The target, a lipocalin/cytosolic fatty-acid-binding domain protein from Spirurina: MDDFADFDKLLGKWAYESSDNFDNYMKHVGVGLITRKMACAQKPTLIITRDENKIKIVTESTFKTIVLEFELGKEFDETTGDGRKMKSIFFMENGKLIQEQKKINPEDKDSRFERYVDENGTFVIVCTSIFLST

The starting design, a 91-residue minibinder: NKKERYVKKMAKYMKALMKILKKIPSDKKFKKTAKIMEKVLESLEKDDGDDELGKDDFKELYNLLVDSLKQRGLLNEKVKKAMEKVLKKYQ

The site has two parts. One is a mostly helical stretch of the target, where the hydrophobic L33, I34 and M38 sit among the positively charged K27, R36 and K37. The other is the target's loop of T62, F63 and K64, leading into a strand at T65. The binder meets both with its second and third helices, while the loop between them lies beside the helical stretch. Below, residues belong to the binder unless marked as the target's.

All structures and changes in binding described here are computed, and none has been checked by experiment. Each mutant is made from the best design so far, called the baseline, and is compared with it.

The first mutant is S43Q+D51W. S43, in helix 2, hydrogen-bonds to target K37. D51, in the loop, forms salt bridges with target K27 and R36, touches target L33 and sits near the like-charged target D23. Predicted affinity decreases. Q43 finds no lasting partner, and W51 keeps only the contact with target L33. The lost polar interactions probably outweigh anything the large ring offers, though the two swaps cannot be judged separately.

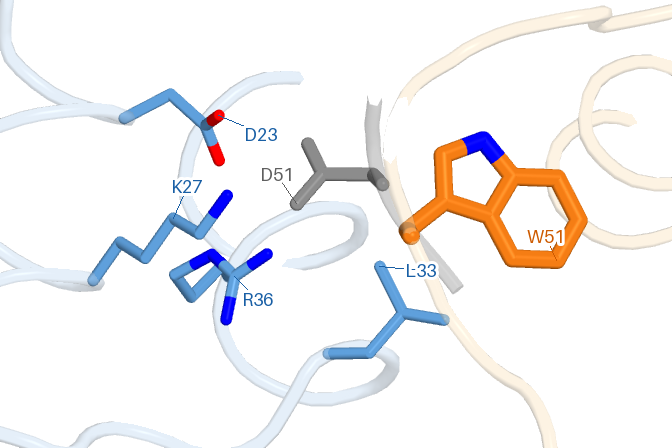
D51W beside target D23, K27, L33 and R36, with the old side chain in gray, the new one in orange and target residues in blue. Throughout, dashed lines are the polar contacts of just the one model drawn; the text counts only contacts that most of the models share.

D51E lengthens that same salt-bridging aspartate by one carbon and keeps its charge. The swap is predicted to be harmless but no real gain, so it is not kept. E51 holds on to target L33 and R36, while both the bridge to target K27 and the close approach to target D23 disappear. Losing an attraction and a repulsion together may roughly cancel out.

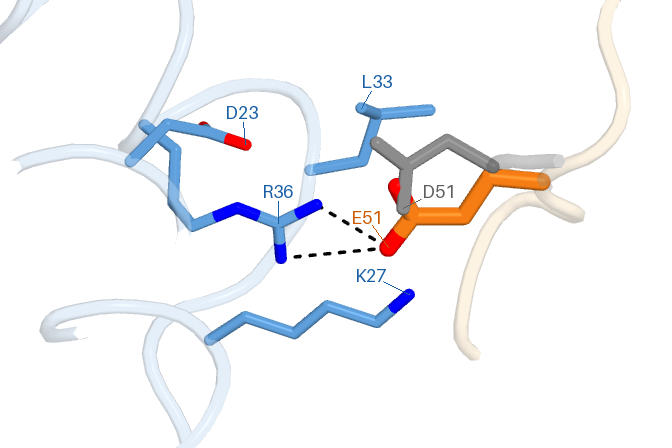
D51E with target D23, K27, L33 and R36.

Q71L changes a helix 3 glutamine that rests against target T65 and hydrogen-bonds to its backbone. This is predicted to be harmful. Leucine only grazes target T65, and the distant bond from S43 to target K37 also goes. A hydrocarbon side chain cannot hydrogen-bond to a backbone, which likely accounts for some of the loss.

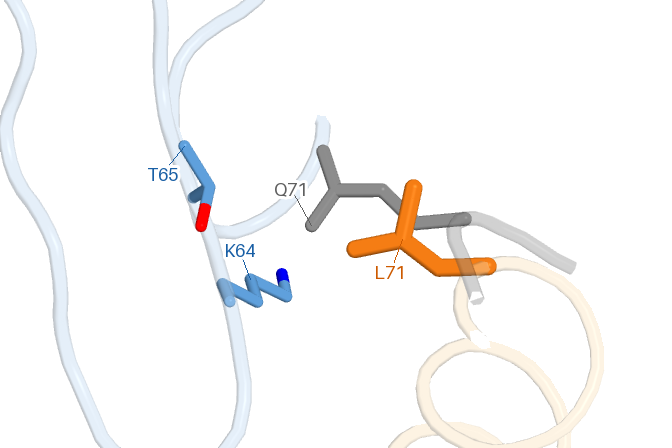
Q71L with target K64 and T65.

In K32Y+E60Q, the helix 2 lysine has only a glancing contact with target T62, while the helix 3 glutamate hydrogen-bonds to target T35 and the backbone of target G32. Predicted affinity is essentially unchanged, and the baseline stays. Y32 settles against target T62, Q60 preserves both bonds, and L44 loses touch with target L33. An amide seems able to stand in for the acid here, at least alongside the tyrosine.

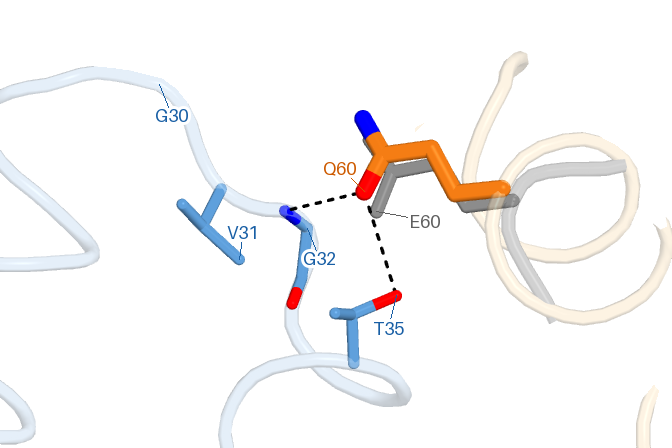
E60Q with target G30, V31, G32 and T35.

E60R+D67E replaces the same hydrogen-bonding glutamate, along with a helix 3 aspartate that just reaches target K64. The pair is predicted to be harmful. R60 forms a salt bridge and a backbone hydrogen bond with target D82, E67 leans on target K64, and D57 picks up bonds to target I34 and T35. New contacts need not add up to an improvement: position 60 has left its original partners and Q71 no longer lies against target T65, which may cost more.

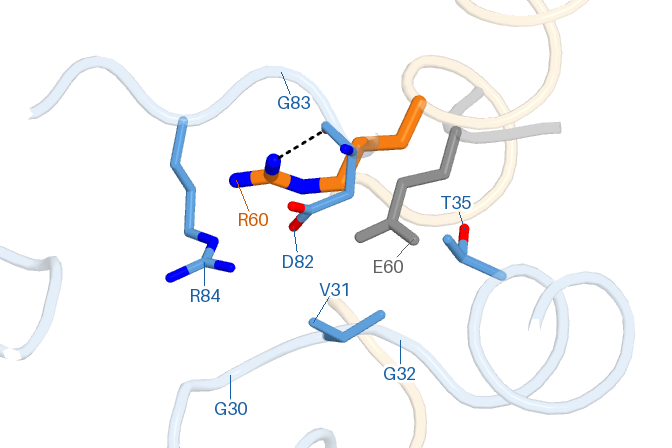
E60R with target G32, T35, D82 and their neighbors.

K35E+S43A alters two places in helix 2. K35 has no stable contact with the target, and S43 touches and hydrogen-bonds to target K37. Predicted affinity increases, and this mutant becomes the baseline. E35 has no stable contact either, while A43 still touches target K37 without the bond. Nearby, I36 moves from target M38 to target A41. These contacts do not explain the gain. Alanine's preference for helices could contribute, as could a lower positive charge facing a basic site.

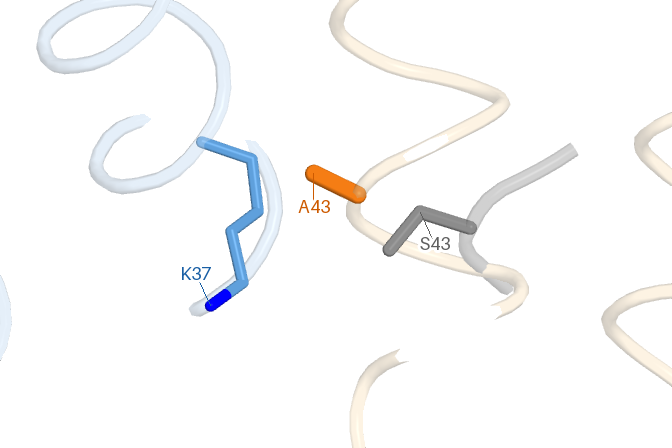
S43A with target K37.

D51E is now made on the new baseline, where D51 still bridges target K27 and R36 and touches target L33. Here it is predicted to be helpful, and it is carried forward. E51 keeps the bridge to target R36 and lies against target K27 and L33. Elsewhere, K29 gains contact with target T62 and I36 regains target M38. The longer reach may suit this slightly rearranged interface. Since the same swap was neutral earlier, its value appears to depend on the surrounding sequence.

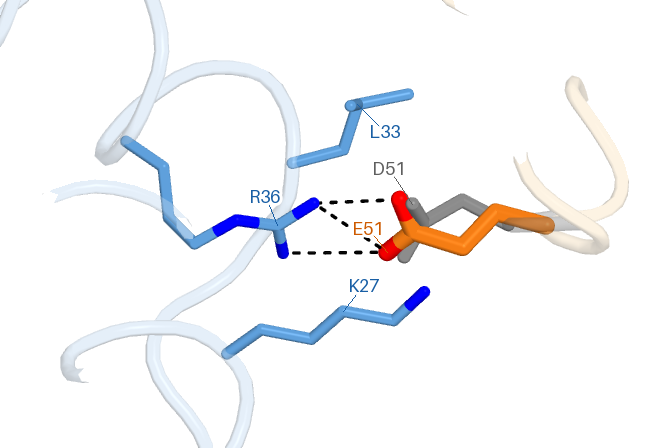
D51E with target K27, L33 and R36.

E60L replaces a glutamate that now nestles against target G32, I34 and T35, bonding to the backbone of the latter two and to the threonine's side chain. Predicted affinity decreases sharply. Leucine only brushes target I34 and T35, and several other contacts loosen. Backbone NH groups at the start of a helix lack partners within it, so the glutamate probably caps the target helix, a job leucine cannot do.

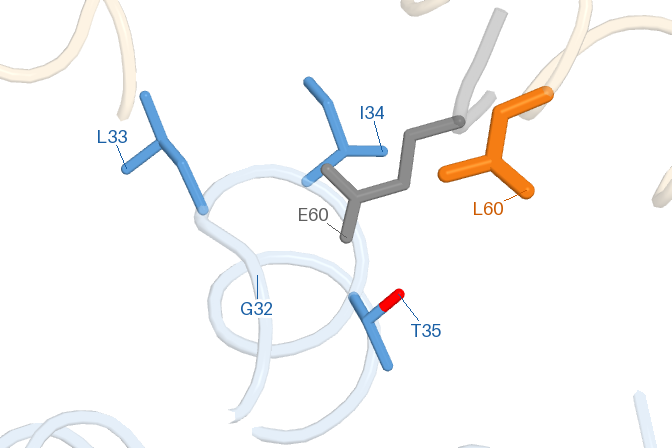
E60L with target G32, L33, I34 and T35.

K29S+A43R changes a loop lysine that touches target T62 and bonds to the backbone of target S61 and T62, plus an alanine in faint contact with target K37. Together the swaps are predicted to be harmful. S29 hardly reaches target T62, R43 has no steady partner, and I36 loses target Q42, T62 and F63. Serine may be too short for the lysine's bonds, and arginine may be unwelcome near target K37.

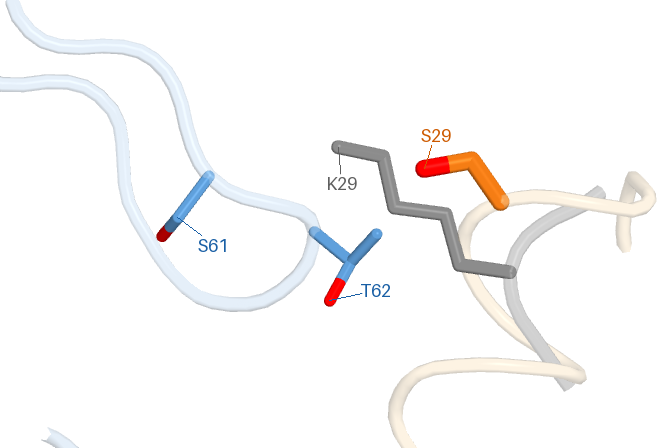
K29S with target S61 and T62.

K29H changes that backbone-binding lysine alone. The result is a large decrease in predicted affinity. Histidine makes neither hydrogen bond and only skims target T62. Although M10, M14 and L44 gain contact with target I34, I36 lets go of target Q42 and F63. Both replacements at position 29 are consistent with a need for lysine's long, flexible reach to the target backbone.

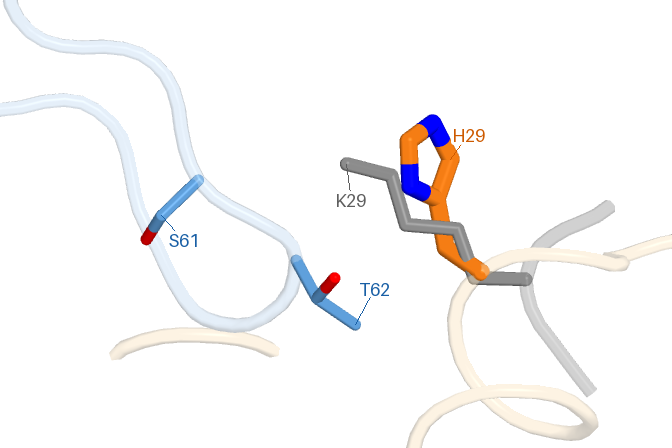
K29H with target S61 and T62.

E51I takes out the loop glutamate that bridges to target R36 and lies against target K27 and L33. It is predicted to be very harmful. Isoleucine touches target L33 and K37 but cannot form a salt bridge. As with the earlier tryptophan, hydrophobic contact seems a poor substitute for negative charge in this basic patch.

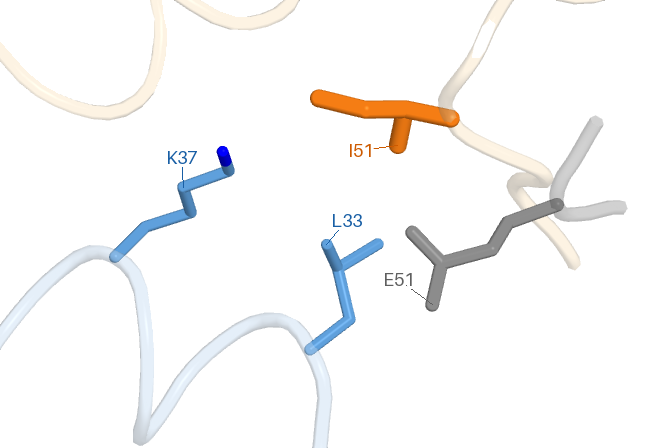
E51I with target L33 and K37, the old binder superimposed on the new pose.

L64E+L65K changes neighboring leucines in helix 3. L64 sits against target I34, T35 and M38, and L65 against target F63. Predicted affinity decreases. Only marginal contacts remain, between E64 and target K64 and between K65 and target M38 and F63. Charged groups are costly to take out of water, so this largely hydrophobic surface probably suits the leucines better.

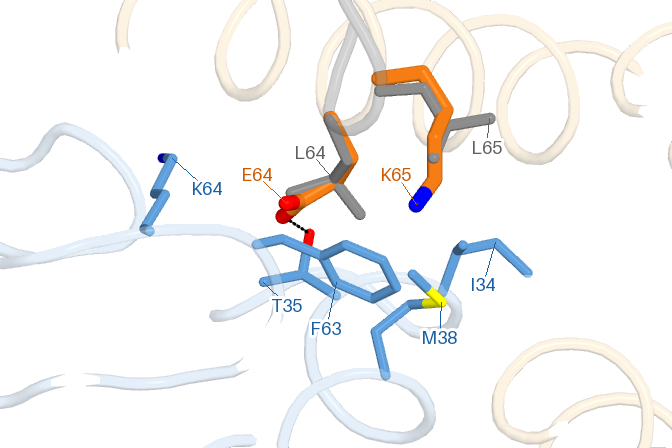
L64E+L65K with target I34, T35, M38, F63 and K64.

L53A shortens a loop leucine that has only light contact with target L33 in this baseline. Predicted affinity decreases steeply. Alanine grazes target L33 and R36, and the whole binder shifts, with K29 slipping off target T62 and I36 off target M38. The leucine's direct contact is too slight to explain this. It may instead support the shape of the loop and so position other residues.

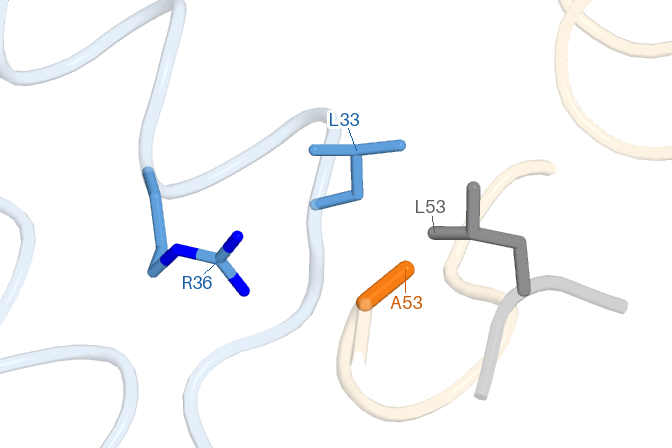
L53A with target L33 and R36, the old binder superimposed on the new pose.

L44V+L61V swaps a helix 2 leucine that touches target L33 and a helix 3 leucine that touches target I34 and M38. The mutant is predicted to be harmful. V44 meets target K37 instead, V61 keeps both partners, and K29, I36 and K39 lose some packing. Valine is shorter than leucine and less suited to helices, and either property could matter at either position.

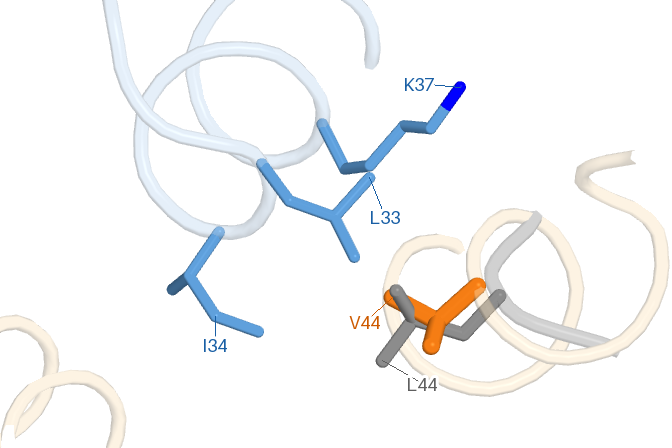
L44V with target L33, I34 and K37.

In K39I+R72K, the helix 2 lysine rests on target A41 near the like-charged target K43, and the helix 3 arginine scarcely meets target F63. The pair is predicted to be helpful, and both swaps join the baseline. I39 keeps the contact with target A41 without the charge, K72 hydrogen-bonds to the backbone of target T62, and L64 gains target F63. Relief of repulsion and the new bond are both plausible causes, but neither swap is tested alone.

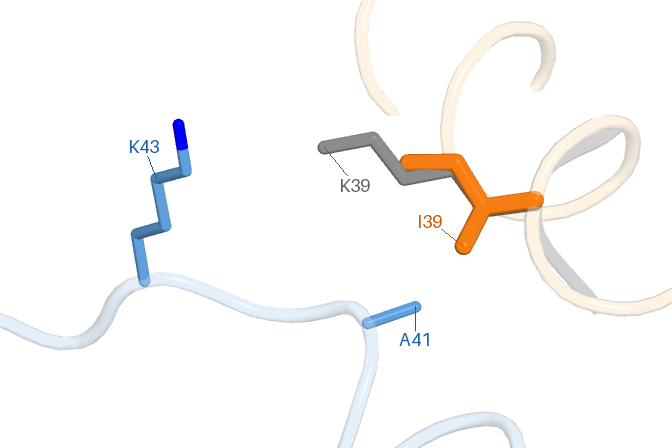
K39I with target A41 and K43.

M37P+D57N changes a helix 2 methionine at the edge of target M38 and a helix 3 aspartate lying against target I34. Predicted affinity decreases greatly. N57 still touches target I34, but P37 has no lasting contact, and T33 and I36 lose contacts with the target loop. Proline lacks the backbone NH that a helix needs, so distortion of helix 2 is a likely cause, although losing the aspartate's charge may contribute.

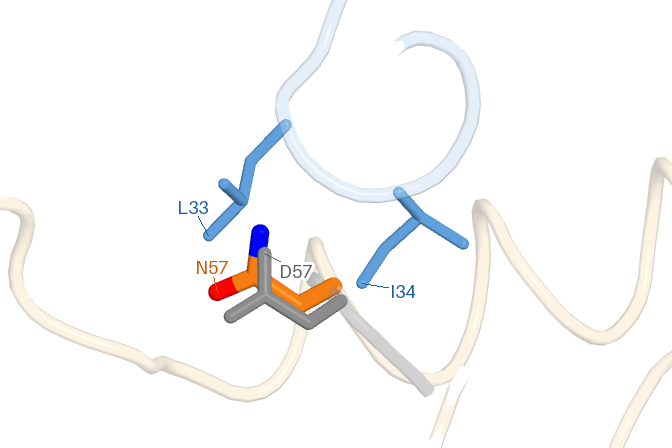
D57N with target L33 and I34.

D47S replaces a loop aspartate that lies against target K37 and forms a salt bridge with it. This swap is predicted to be strongly harmful. Serine makes no stable contact, the binder shifts on the site, and both E51 and E60 lose some of their interactions. The salt bridge probably helps hold this whole side of the interface in place.

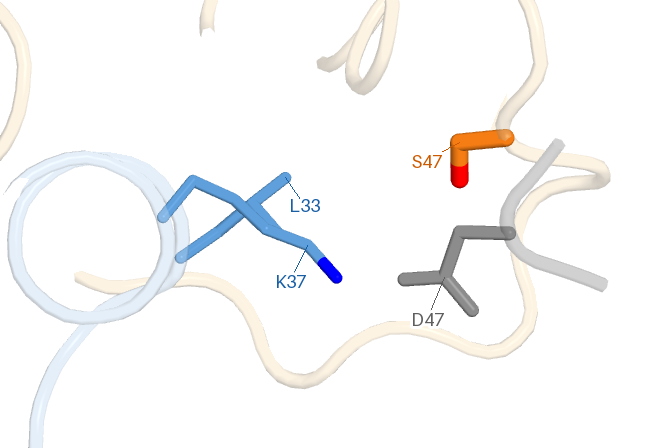
D47S with target L33 and K37.

E51W+Q71L changes the glutamate that bridges to target R36 and the glutamine that touches target K64 and bonds to the backbone of target T65. Predicted affinity decreases. W51 finds no steady partner, and L71 retains only target K64. In line with earlier mutants at both positions, the likely cost is the loss of polar interactions that these hydrophobic side chains do not replace.

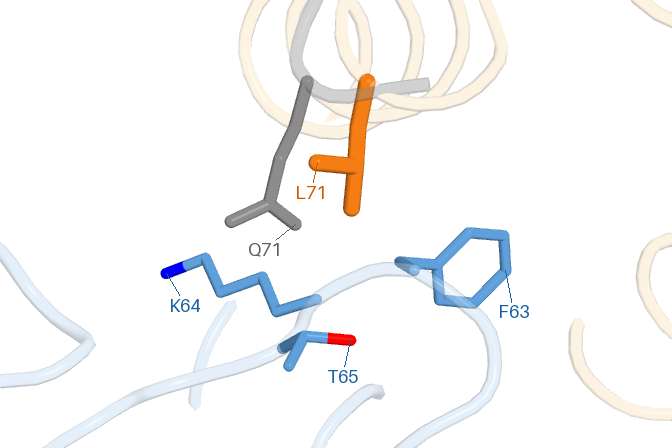
Q71L with target F63, K64 and T65.

The best design overall is K35E+K39I+S43A+D51E+R72K. Its predicted affinity is far higher than that of the starting design, and its interface is modelled with confidence.

Its sequence: NKKERYVKKMAKYMKALMKILKKIPSDKKFKKTAEIMEIVLEALEKDDGDEELGKDDFKELYNLLVDSLKQKGLLNEKVKKAMEKVLKKYQ

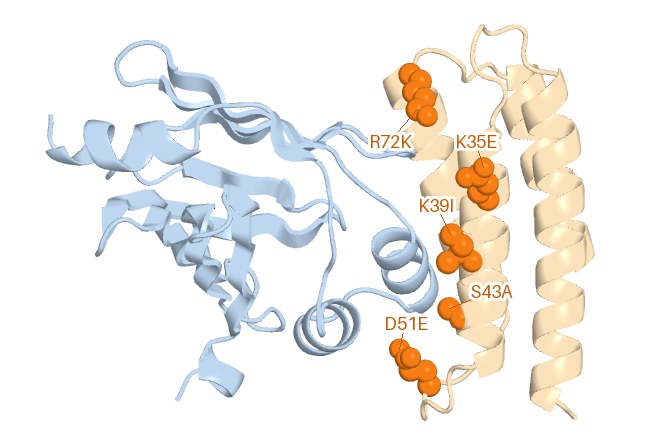
The whole final complex, with the target in pale blue, the binder in pale orange and the side chains that differ from the start as orange spheres.

Against this target, the predictions favor a hydrophobic center held in place by polar contacts on both sides. In the center, V40, L44, L61 and L64 cover target L33, I34 and M38, while T33, I36, L64 and L65 gather around target F63. The leucines are best left in place, since charges at 64 and 65, or valines at 44 and 61, lower predicted affinity when introduced in pairs.

Beside the target's basic helices, the predictions favor an acidic loop: D47 for target K37, D50 for target K27, and an acid at 51 for target R36, with glutamate preferred once K35E+S43A is present. Position 60 needs a hydrogen-bond acceptor near target T35, either glutamate or possibly glutamine. On the other side, the backbone around the target loop suits hydrogen-bonding side chains such as K29, S68, Q71 and K72. Less positive charge along helix 2, as with E35 and I39, also appears favorable, though that evidence comes from paired swaps.

The changes to avoid are hydrophobic replacements at 51, 60 and 71, loss of the acid at 47 or the lysine at 29, shortening L53 despite its slight contact with the target, and probably proline within helix 2.